Scientist: The target is osmotically inducible protein OsmC: MTMVRAQMAEQLSMGKREHMEVAFVVGESYEVKVRNHRVVVDQPSGLGGQDTAPTPTELFVASLATCVAFYAGRYLTRHGLSRDGLSVSVEYQMATDRPARVAAVRLTVYAPADLPAERRAALSAVVSHCTVHNSLIQAPSVAIDVV

The starting minibinder is: MTLNEYIDLLKSLFYQIRAVPAGDRERFLRLSNYFLGTLAEFRRELEANGILDLAQEIQDDVDELEQAREEDIPEVLIDIYGELKYARKIIAKQ

Structure prediction before any mutation:
Amino acid sequence: MTMVRAQMAEQLSMGKREHMEVAFVVGESYEVKVRNHRVVVDQPSGLGGQDTAPTPTELFVASLATCVAFYAGRYLTRHGLSRDGLSVSVEYQMATDRPARVAAVRLTVYAPADLPAERRAALSAVVSHCTVHNSLIQAPSVAIDVV
Amino acid sequence: MTLNEYIDLLKSLFYQIRAVPAGDRERFLRLSNYFLGTLAEFRRELEANGILDLAQEIQDDVDELEQAREEDIPEVLIDIYGELKYARKIIAKQ
């Protein structure tokens, strides 16, 4: 009952548009500007790049891994547990058929040593509902225009 | 209802809430309030069964969901869904 009255005047965050820009730098390197932050991408030397930064595919996988870490960390803090020792490792495989894509991703969440064994299933459930994972399961529409 | 039946109902409600179409705010809030009431009943049943530490954790979840801003409800429900998995483990040890 209380939830129905709370925040009824606030608009759902529909229509909010997020923005970033990507621009060519040199060779195979590009720079992403988002808010006050910059991220560089490149290619390995064997693929014509300078190996100065991760590839777009590596960042795609990294976005999922960091999203999982974010949800895991929030779960730990909500239950009075430290985030010390929390890490995520990831393995991924490219498809061997067409089209070229990431075909499989396996993430391993290393919980802090003091996580009670009874909470492992809860942690797994929480991280499986992170926003990047949701975006893979229910794919966004993509439009590309050349102007 | 048994403790496990409460958990099963709460898990079902979680997925029903997630399936509510964007823009159907009335159904979203109605189901979220039903979830809240069911969660409070589950807490009471835990207490009646002497599972007091878990009952307190569920009470904290009730309080968080009750005070949540509407836009935060989906994230709070994800945390509570995780707690239902934990609760089932604890209940099985009784």
């Amino acid at each position: 009952m209380t939830m129905v009255r709370a925040q009824m005047a606030e608009q759902l965050s529909m229509g909010k548009r997020e923005h970033m820009e990507v621009a060519f730098v040199v060779g195979e390197s590009y720079e992403v500007k988002v808010r006050n932050h910059r991220v560089v991408v490149d290619q390995p030397s064997g693929l014509g790049g300078q190996d100065t930064a991760p590839t777009p595919t590596e960042l795609f996988v990294a976005s999922l891994a960091t999203c999982v870490a974010f949800y895991a960390g929030r779960y730990l803090t909500r239950h009075g547990l430290s985030r010390d020792g929390l890490s995520v490792s990831v393995e991924y495989q490219m498809a061997t058929d067409r089209p070229a894509r990431v075909a499989a991703v396996r993430l391993t969440v290393y919980a802090p040593a003091d996580l009670p064994a009874e909470r492992r299933a809860a942690l797994s459930a929480v991280v499986s509902h992170c926003t990047v994972h949701n975006s893979l399961i229910q794919a966004p529409s993509v439009a590309i225009d050349v102007v | 209802m048994t403790l496990n039946e409460y958990i099963d109902l709460l898990k079902s409600l979680f997925y029903q809430i997630r399936a509510v179409p964007a823009g159907d705010r009335e159904r979203f809030l109605r189901l979220s309030n039903y979830f809240l009431g069911t969660l409070a009943e589950f807490r009471r049943e835990l207490e009646a069964n002497g599972i007091l530490d878990l009952a307190q954790e569920i009470q904290d979840d009730v309080d968080e969901l009750e005070q949540a801003r509407e836009e935060d409800i989906p994230e709070v429900l994800i945390d509570i869904y995780g707690e239902l998995k934990y609760a089932r483990k604890i209940i099985a040890k009784q």

All structures and binding effects here are computed predictions, not measurements.

The first change is F to Q at position 14, where the binder's first helix rests against target H129. Is predicted binding gained or reduced?

Colleague: Reduced, so the starting design stays. The variant has no reliable placement on the target. Flexible, polar glutamine is probably a poor substitute for a ring lying against histidine.

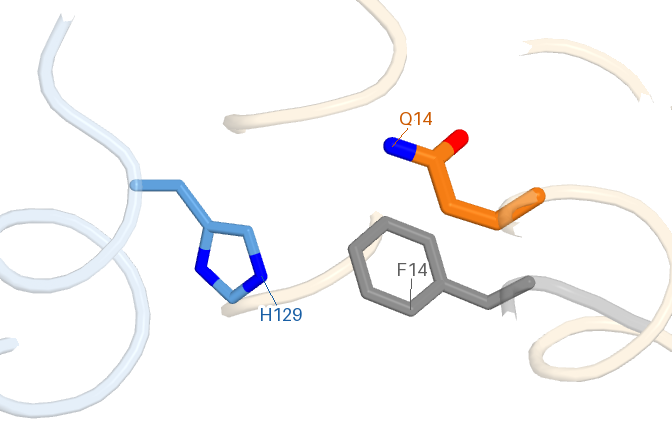
F to Q at position 14 beside target H129, with the old side chain gray, the new one orange and target residues blue. Here and below, any dashes link polar atoms that lie close in one sampled model; the description keeps to bonds found in a majority of the models.

Scientist: Next come L to F at position 36 and E to K at position 57. Binder L36 grazes target M1 and M3 from helix 2, while E57 in helix 3 forms a salt bridge with target R119. What is the expected outcome?

Colleague: Probably diminished binding, with no dependable pose. Lysine may repel R119, or the larger ring may fit badly, but the two effects can't be separated.

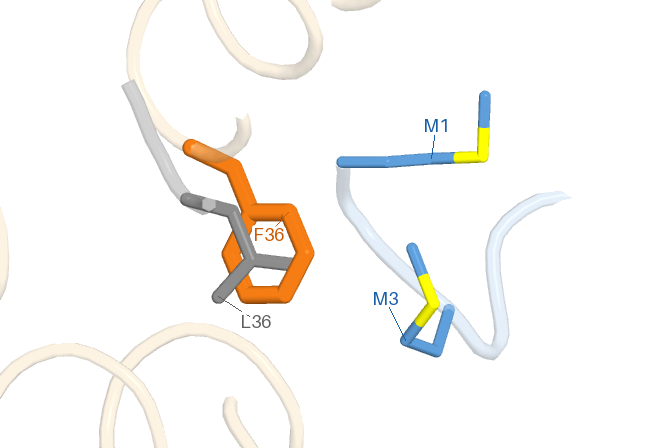
L to F at position 36, with target M1 and M3.

Scientist: Consider D to F at position 79, in helix 4. The aspartate lies against target R78 and pairs with its charge. Is binding up, down or flat?

Colleague: Far up in the prediction, making this the best design so far. The binder shifts, and its F79 nestles among target Y71, R74, Y75, R78 and V126, while its E75 stops packing against Y71. Those rings, arginine stems and valine seem to suit an uncharged residue better than an acid, even one making a salt bridge.

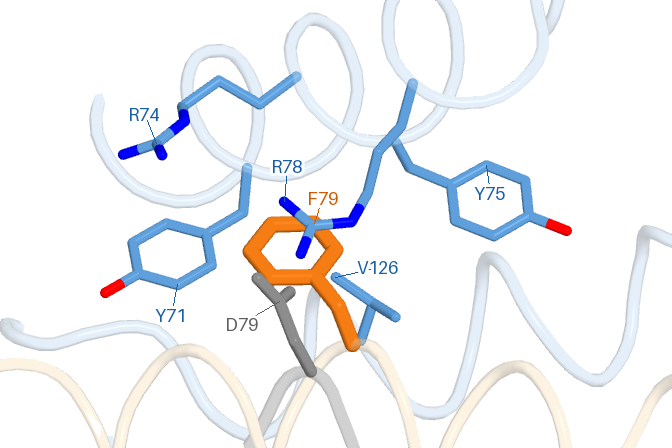
D to F at position 79, with target Y71, R74, Y75, R78 and V126.

Scientist: With F79 kept, is binding gained or reduced by E to R at position 70? That helix 4 glutamate only brushes target V4.

Colleague: Neither; predicted binding is about the same, so the change is dropped. The arginine finds no lasting partner, the pose moves, and binder E83 loses its hydrogen bond to target H79. Position 70 looks too peripheral for charge to matter much.

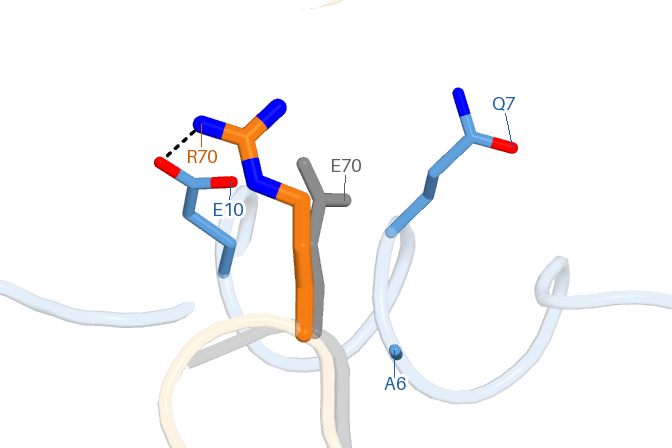
E to R at position 70 near target A6, Q7 and E10, with the old binder overlaid on the new pose.

Scientist: What should we expect from E to K at position 75 with F to E at position 79? Binder E75 hydrogen-bonds to target Y71 and pairs with R74, while F79 fills the neighboring tyrosine and arginine patch.

Colleague: Probably greatly diminished binding. No convincing complex emerges. Lysine would face a positive arginine, and glutamate would be partly shielded from water. Either could be responsible.

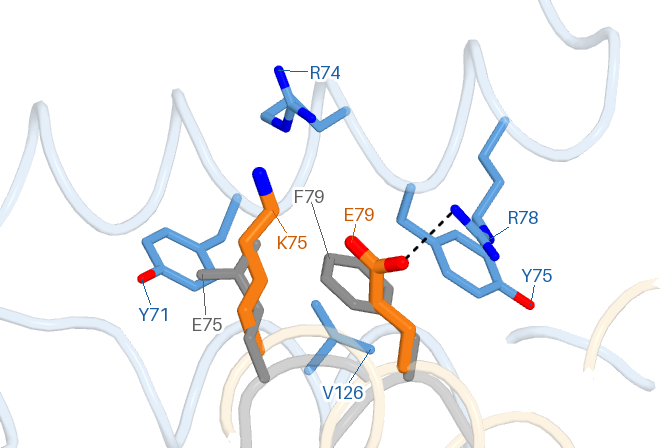
F to E at position 79 and E to K at position 75, with target Y71, R74, Y75, R78 and V126.

Scientist: Near the end of helix 4, binder K93 makes a salt bridge with target E118. Up, down or flat after K to L at position 93?

Colleague: Flat, as modelled, so lysine stays. The pose adjusts and leucine leans on E118, perhaps making up for the lost charge pair.

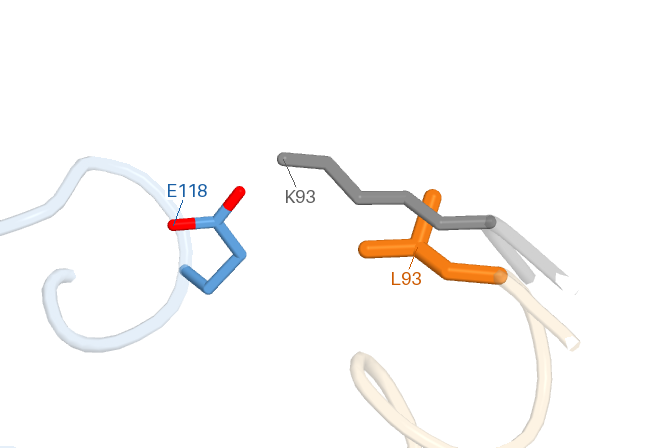
K to L at position 93, with target E118.

Scientist: One turn earlier, binder K89 has only glancing contact with target E118 and A121. Is binding gained or reduced with K to V at position 89?

Colleague: Gained, according to the prediction, and V89 joins the best design so far. The binder repositions, with valine packed against E118. A compact nonpolar group may fit here better than a long, mobile lysine.

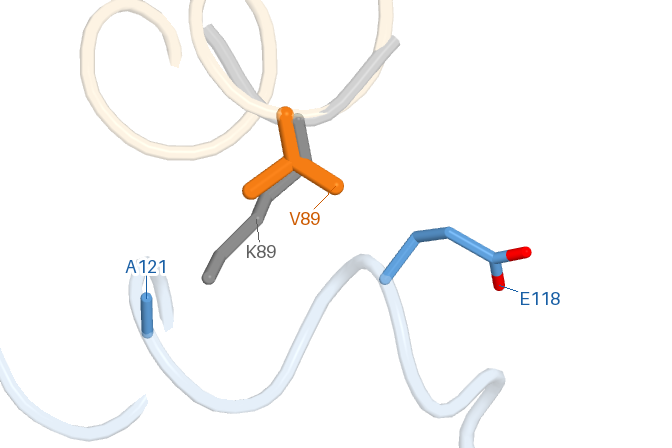
K to V at position 89, with target E118 and A121.

Scientist: What is the expected outcome of F to E at position 79 alone? The ring still contacts target Y71, R74, Y75, R78 and V126.

Colleague: Probably much weaker binding, and no trustworthy pose. This change is damaging even with binder E75 intact. As with the original aspartate, nearby arginines apparently can't repay the cost of stripping water from an acid.

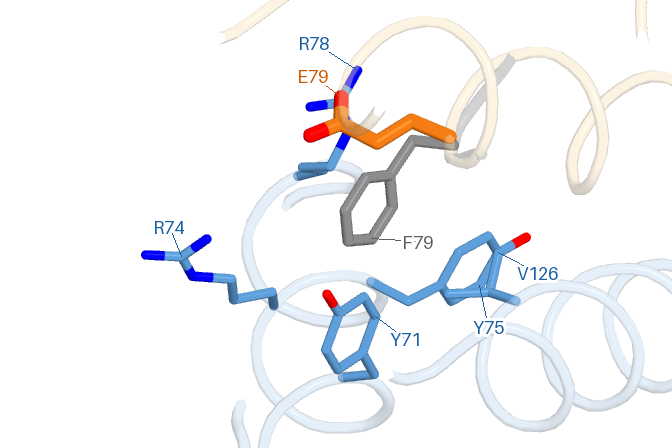
F to E at position 79, overlaid on the earlier pose, with target Y71, R74, Y75, R78 and V126.

Scientist: Binder Y86, also in helix 4, lies against target E118 and R119. Up, down or flat for Y to E at position 86?

Colleague: Sharply down in predicted binding, with no settled placement. Tyrosine probably covers the carbon portions of those charged side chains. Glutamate offers less surface and could repel E118.

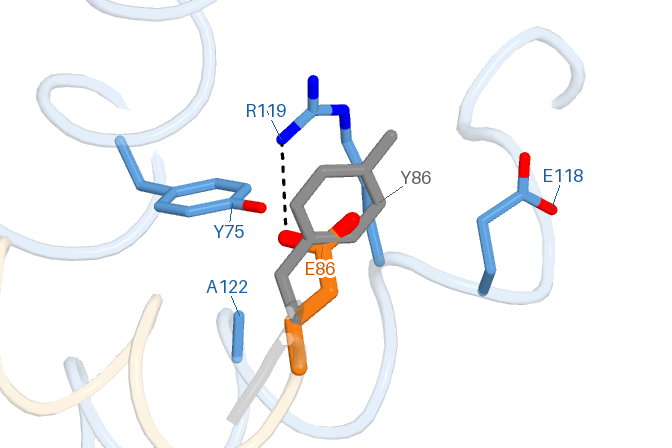
Y to E at position 86, with target Y75, E118, R119 and A122.

Scientist: Now take E to S at position 83 with K to V at position 85. The glutamate hydrogen-bonds to target H79 and pairs with R119; the lysine lies across target A121, A122 and A125. Is binding gained or reduced?

Colleague: A gain is predicted, and both changes enter the best design so far. Serine just grazes H79, valine covers the same alanines, and binder E57 now packs against H79. Valine plausibly suits that nonpolar surface, and serine may make room for E57, but neither can be credited separately.

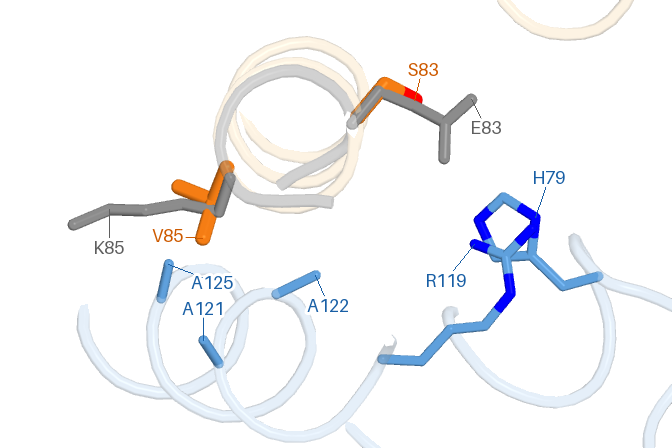
K to V at position 85 and E to S at position 83, with target H79, R119, A121, A122 and A125.

Scientist: What is expected from F to P at position 79 plus I to L at position 80? Binder F79 occupies its usual patch, whereas I80 has no consistent target contact.

Colleague: Probably unchanged binding, so neither is kept. Proline packs only against target R78, which leucine skims. Binder E75 gains packing on target Y71 but loses its bridge to R74. The contacts don't explain this tolerance, especially as proline tends to disrupt helices. Avoiding an acid at 79 may matter more than having an aromatic ring.

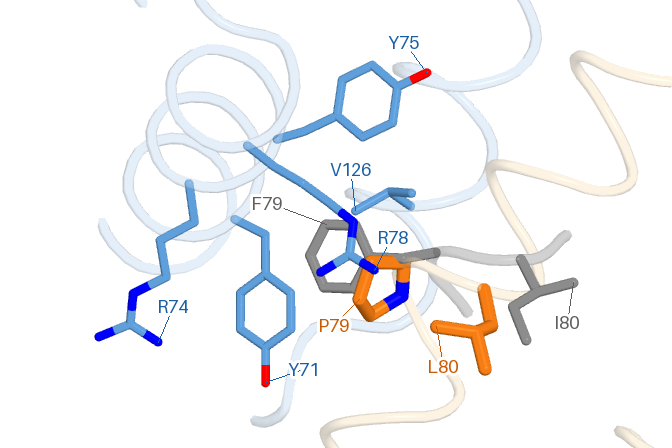
F to P at position 79 and I to L at position 80, with target Y71, R74, Y75, R78 and V126.

Scientist: Another variant combines E to D at position 57 and Y to M at position 86. The glutamate touches target H79 and bridges to R119; the tyrosine covers target E118 and R119. Up, down or flat?

Colleague: Down, by the prediction. Aspartate keeps the bridge but loses H79, methionine retains tyrosine's partners, and binder V85 loses target A122. Shorter reach at 57 or the missing ring at 86 could loosen the fit.

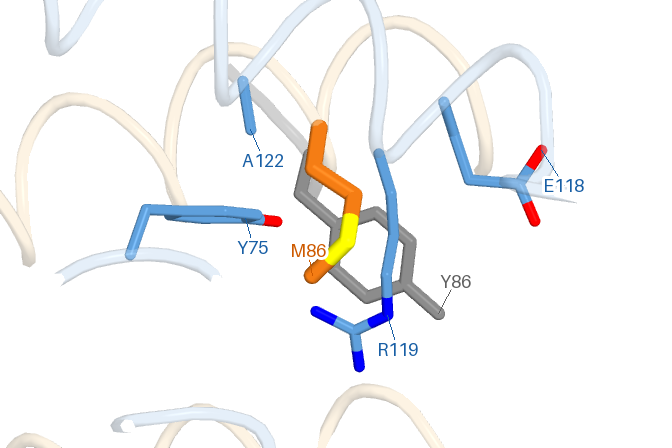
Y to M at position 86, with target Y75, E118, R119 and A122.

Scientist: In helix 3, binder E64 pairs with target R78. Is binding gained or reduced with E to D at position 64?

Colleague: Neither, as computed, and glutamate stays. Aspartate makes the same salt bridge, suggesting that either length of acid can reach.

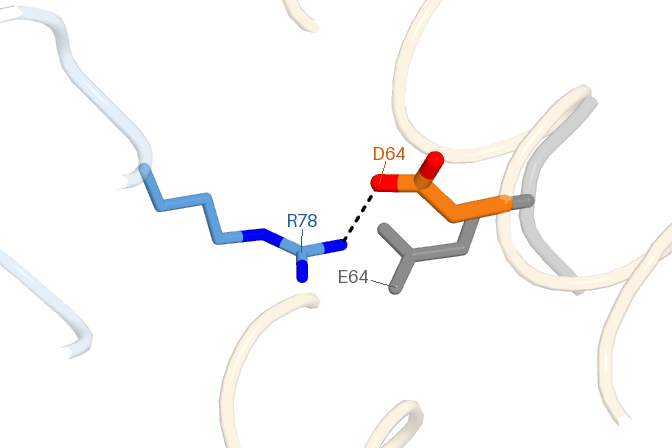
E to D at position 64, with target R78.

Scientist: Back in helix 1, binder R18 now hydrogen-bonds to target N134. What is the expected outcome of R to M at position 18?

Colleague: Probably unchanged binding, so it isn't adopted. Methionine has no stable partner, binder Y15 loses its hydrogen bond to target H129, and binder V85 loses contact with target A125. Those interactions seem dispensable in this setting.

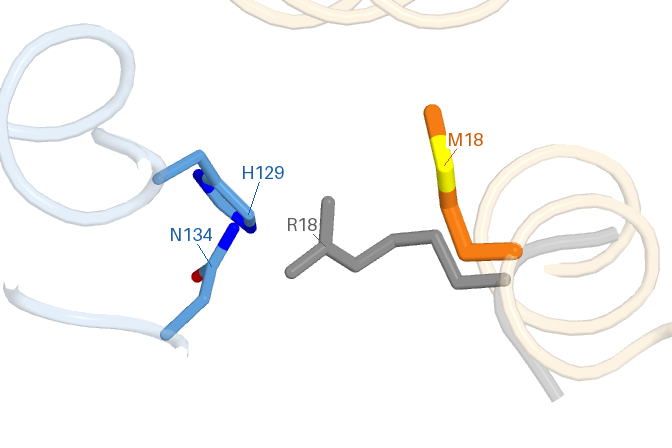
R to M at position 18, with target H129 and N134.

Scientist: Up, down or flat after F to Y at position 79, adding a hydroxyl to the ring among target Y71, R74, Y75, R78 and V126?

Colleague: Predicted binding is flat, and phenylalanine remains. Tyrosine hydrogen-bonds to the backbone of Y71 and packs against the others. The new bond may only offset the hydroxyl's lost contact with water.

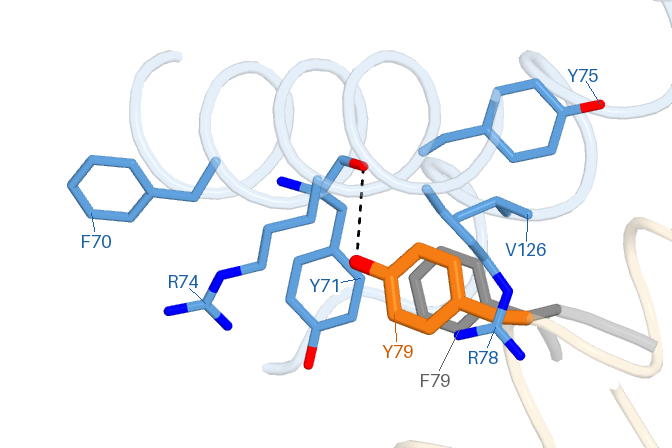
F to Y at position 79, with target F70, Y71, R74, Y75, R78 and V126.

Scientist: Binder D61 in helix 3 has no regular partner on the target. Is binding gained or reduced with D to Y at position 61?

Colleague: Neither; the prediction hardly moves, and aspartate is retained. Tyrosine reaches target H79, but that extra contact may be too exposed to add much.

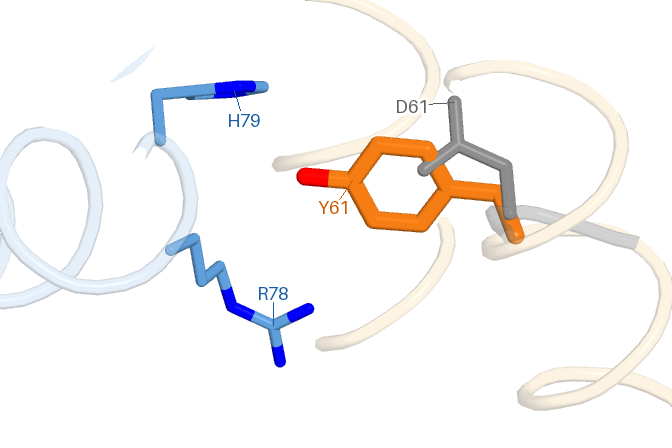
D to Y at position 61 near target R78 and H79, with the old binder overlaid on the new pose.

Scientist: What should we expect from E to D at position 75, shortening the acid paired with target R74?

Colleague: Probably similar binding, so glutamate stays. Aspartate instead touches and hydrogen-bonds to target Y71, apparently an even trade.

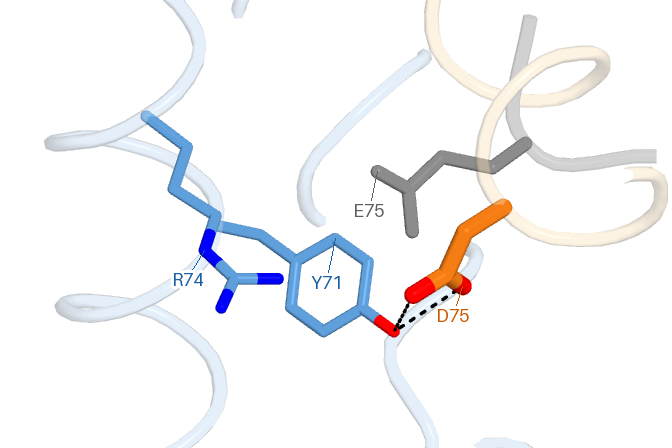
E to D at position 75, with target Y71 and R74.

Scientist: Take F to Y at position 79 with G to L at position 82. Binder F79 sits in the tyrosine and arginine patch, and G82, a turn along, lightly meets target A122 and V126. Up, down or flat?

Colleague: Far down in the prediction, with no credible pose. Since tyrosine alone is tolerated, leucine is the likely cause. Glycine probably lets helix 4 approach the target closely, leaving no room for a bulky side chain.

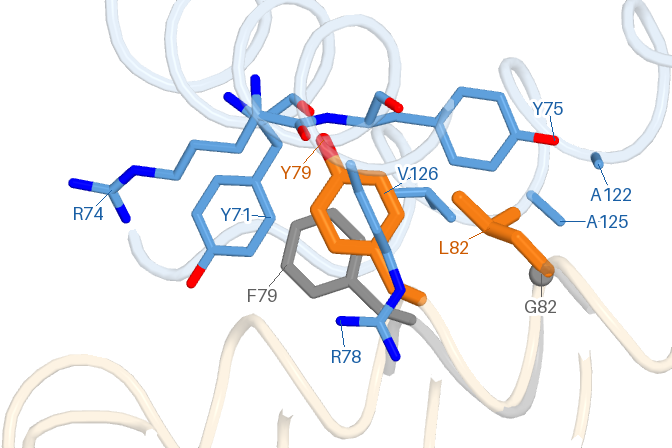
F to Y at position 79 and G to L at position 82, overlaid on the earlier pose, with target Y71, R74, Y75, R78, A122, A125 and V126.

Scientist: Which design comes out best overall?

Colleague: The one carrying F79, S83, V85 and V89, which is predicted to bind far better than the start and has a confidently modelled interface: MTLNEYIDLLKSLFYQIRAVPAGDRERFLRLSNYFLGTLAEFRRELEANGILDLAQEIQDDVDELEQAREEDIPEVLIFIYGSLVYARVIIAKQ

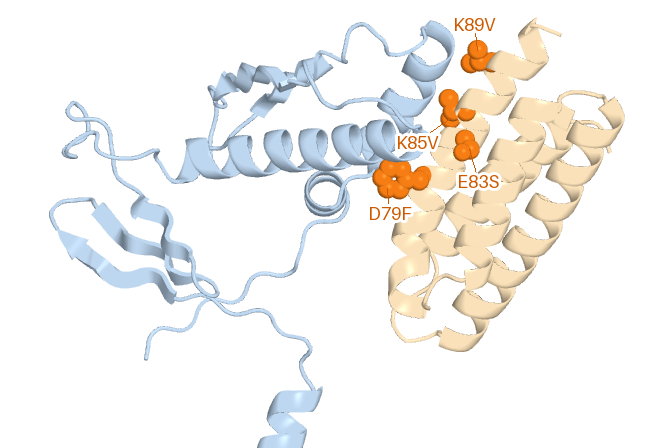
The final complex, with the target pale blue, the binder pale orange and side chains that differ from the start as orange spheres.

Scientist: So what does this target want from a binder?

Colleague: The predictions favor a closely fitting helix 4 with a largely nonpolar face. Binder position 79 suits an uncharged residue, such as phenylalanine or tyrosine, against target Y71, R74, Y75, R78 and V126. They also favor glycine at 82, tyrosine at 86 over target E118 and R119, and valine at 89 beside E118. Valine at 85 on the target's alanines is favored together with serine at 83.

Around that core, binder F14 rests on target H129, and acids at binder positions 57, 64 and 75 meet target R119, R78 and R74, respectively. Binder I78, Y81 and I90 also pack at the interface, though no variant tests them. The predictions argue most strongly against an acid at 79 or 86 and bulk at 82. They also disfavor glutamine at 14 and, less certainly because those changes come paired with others, lysine at 57 or 75.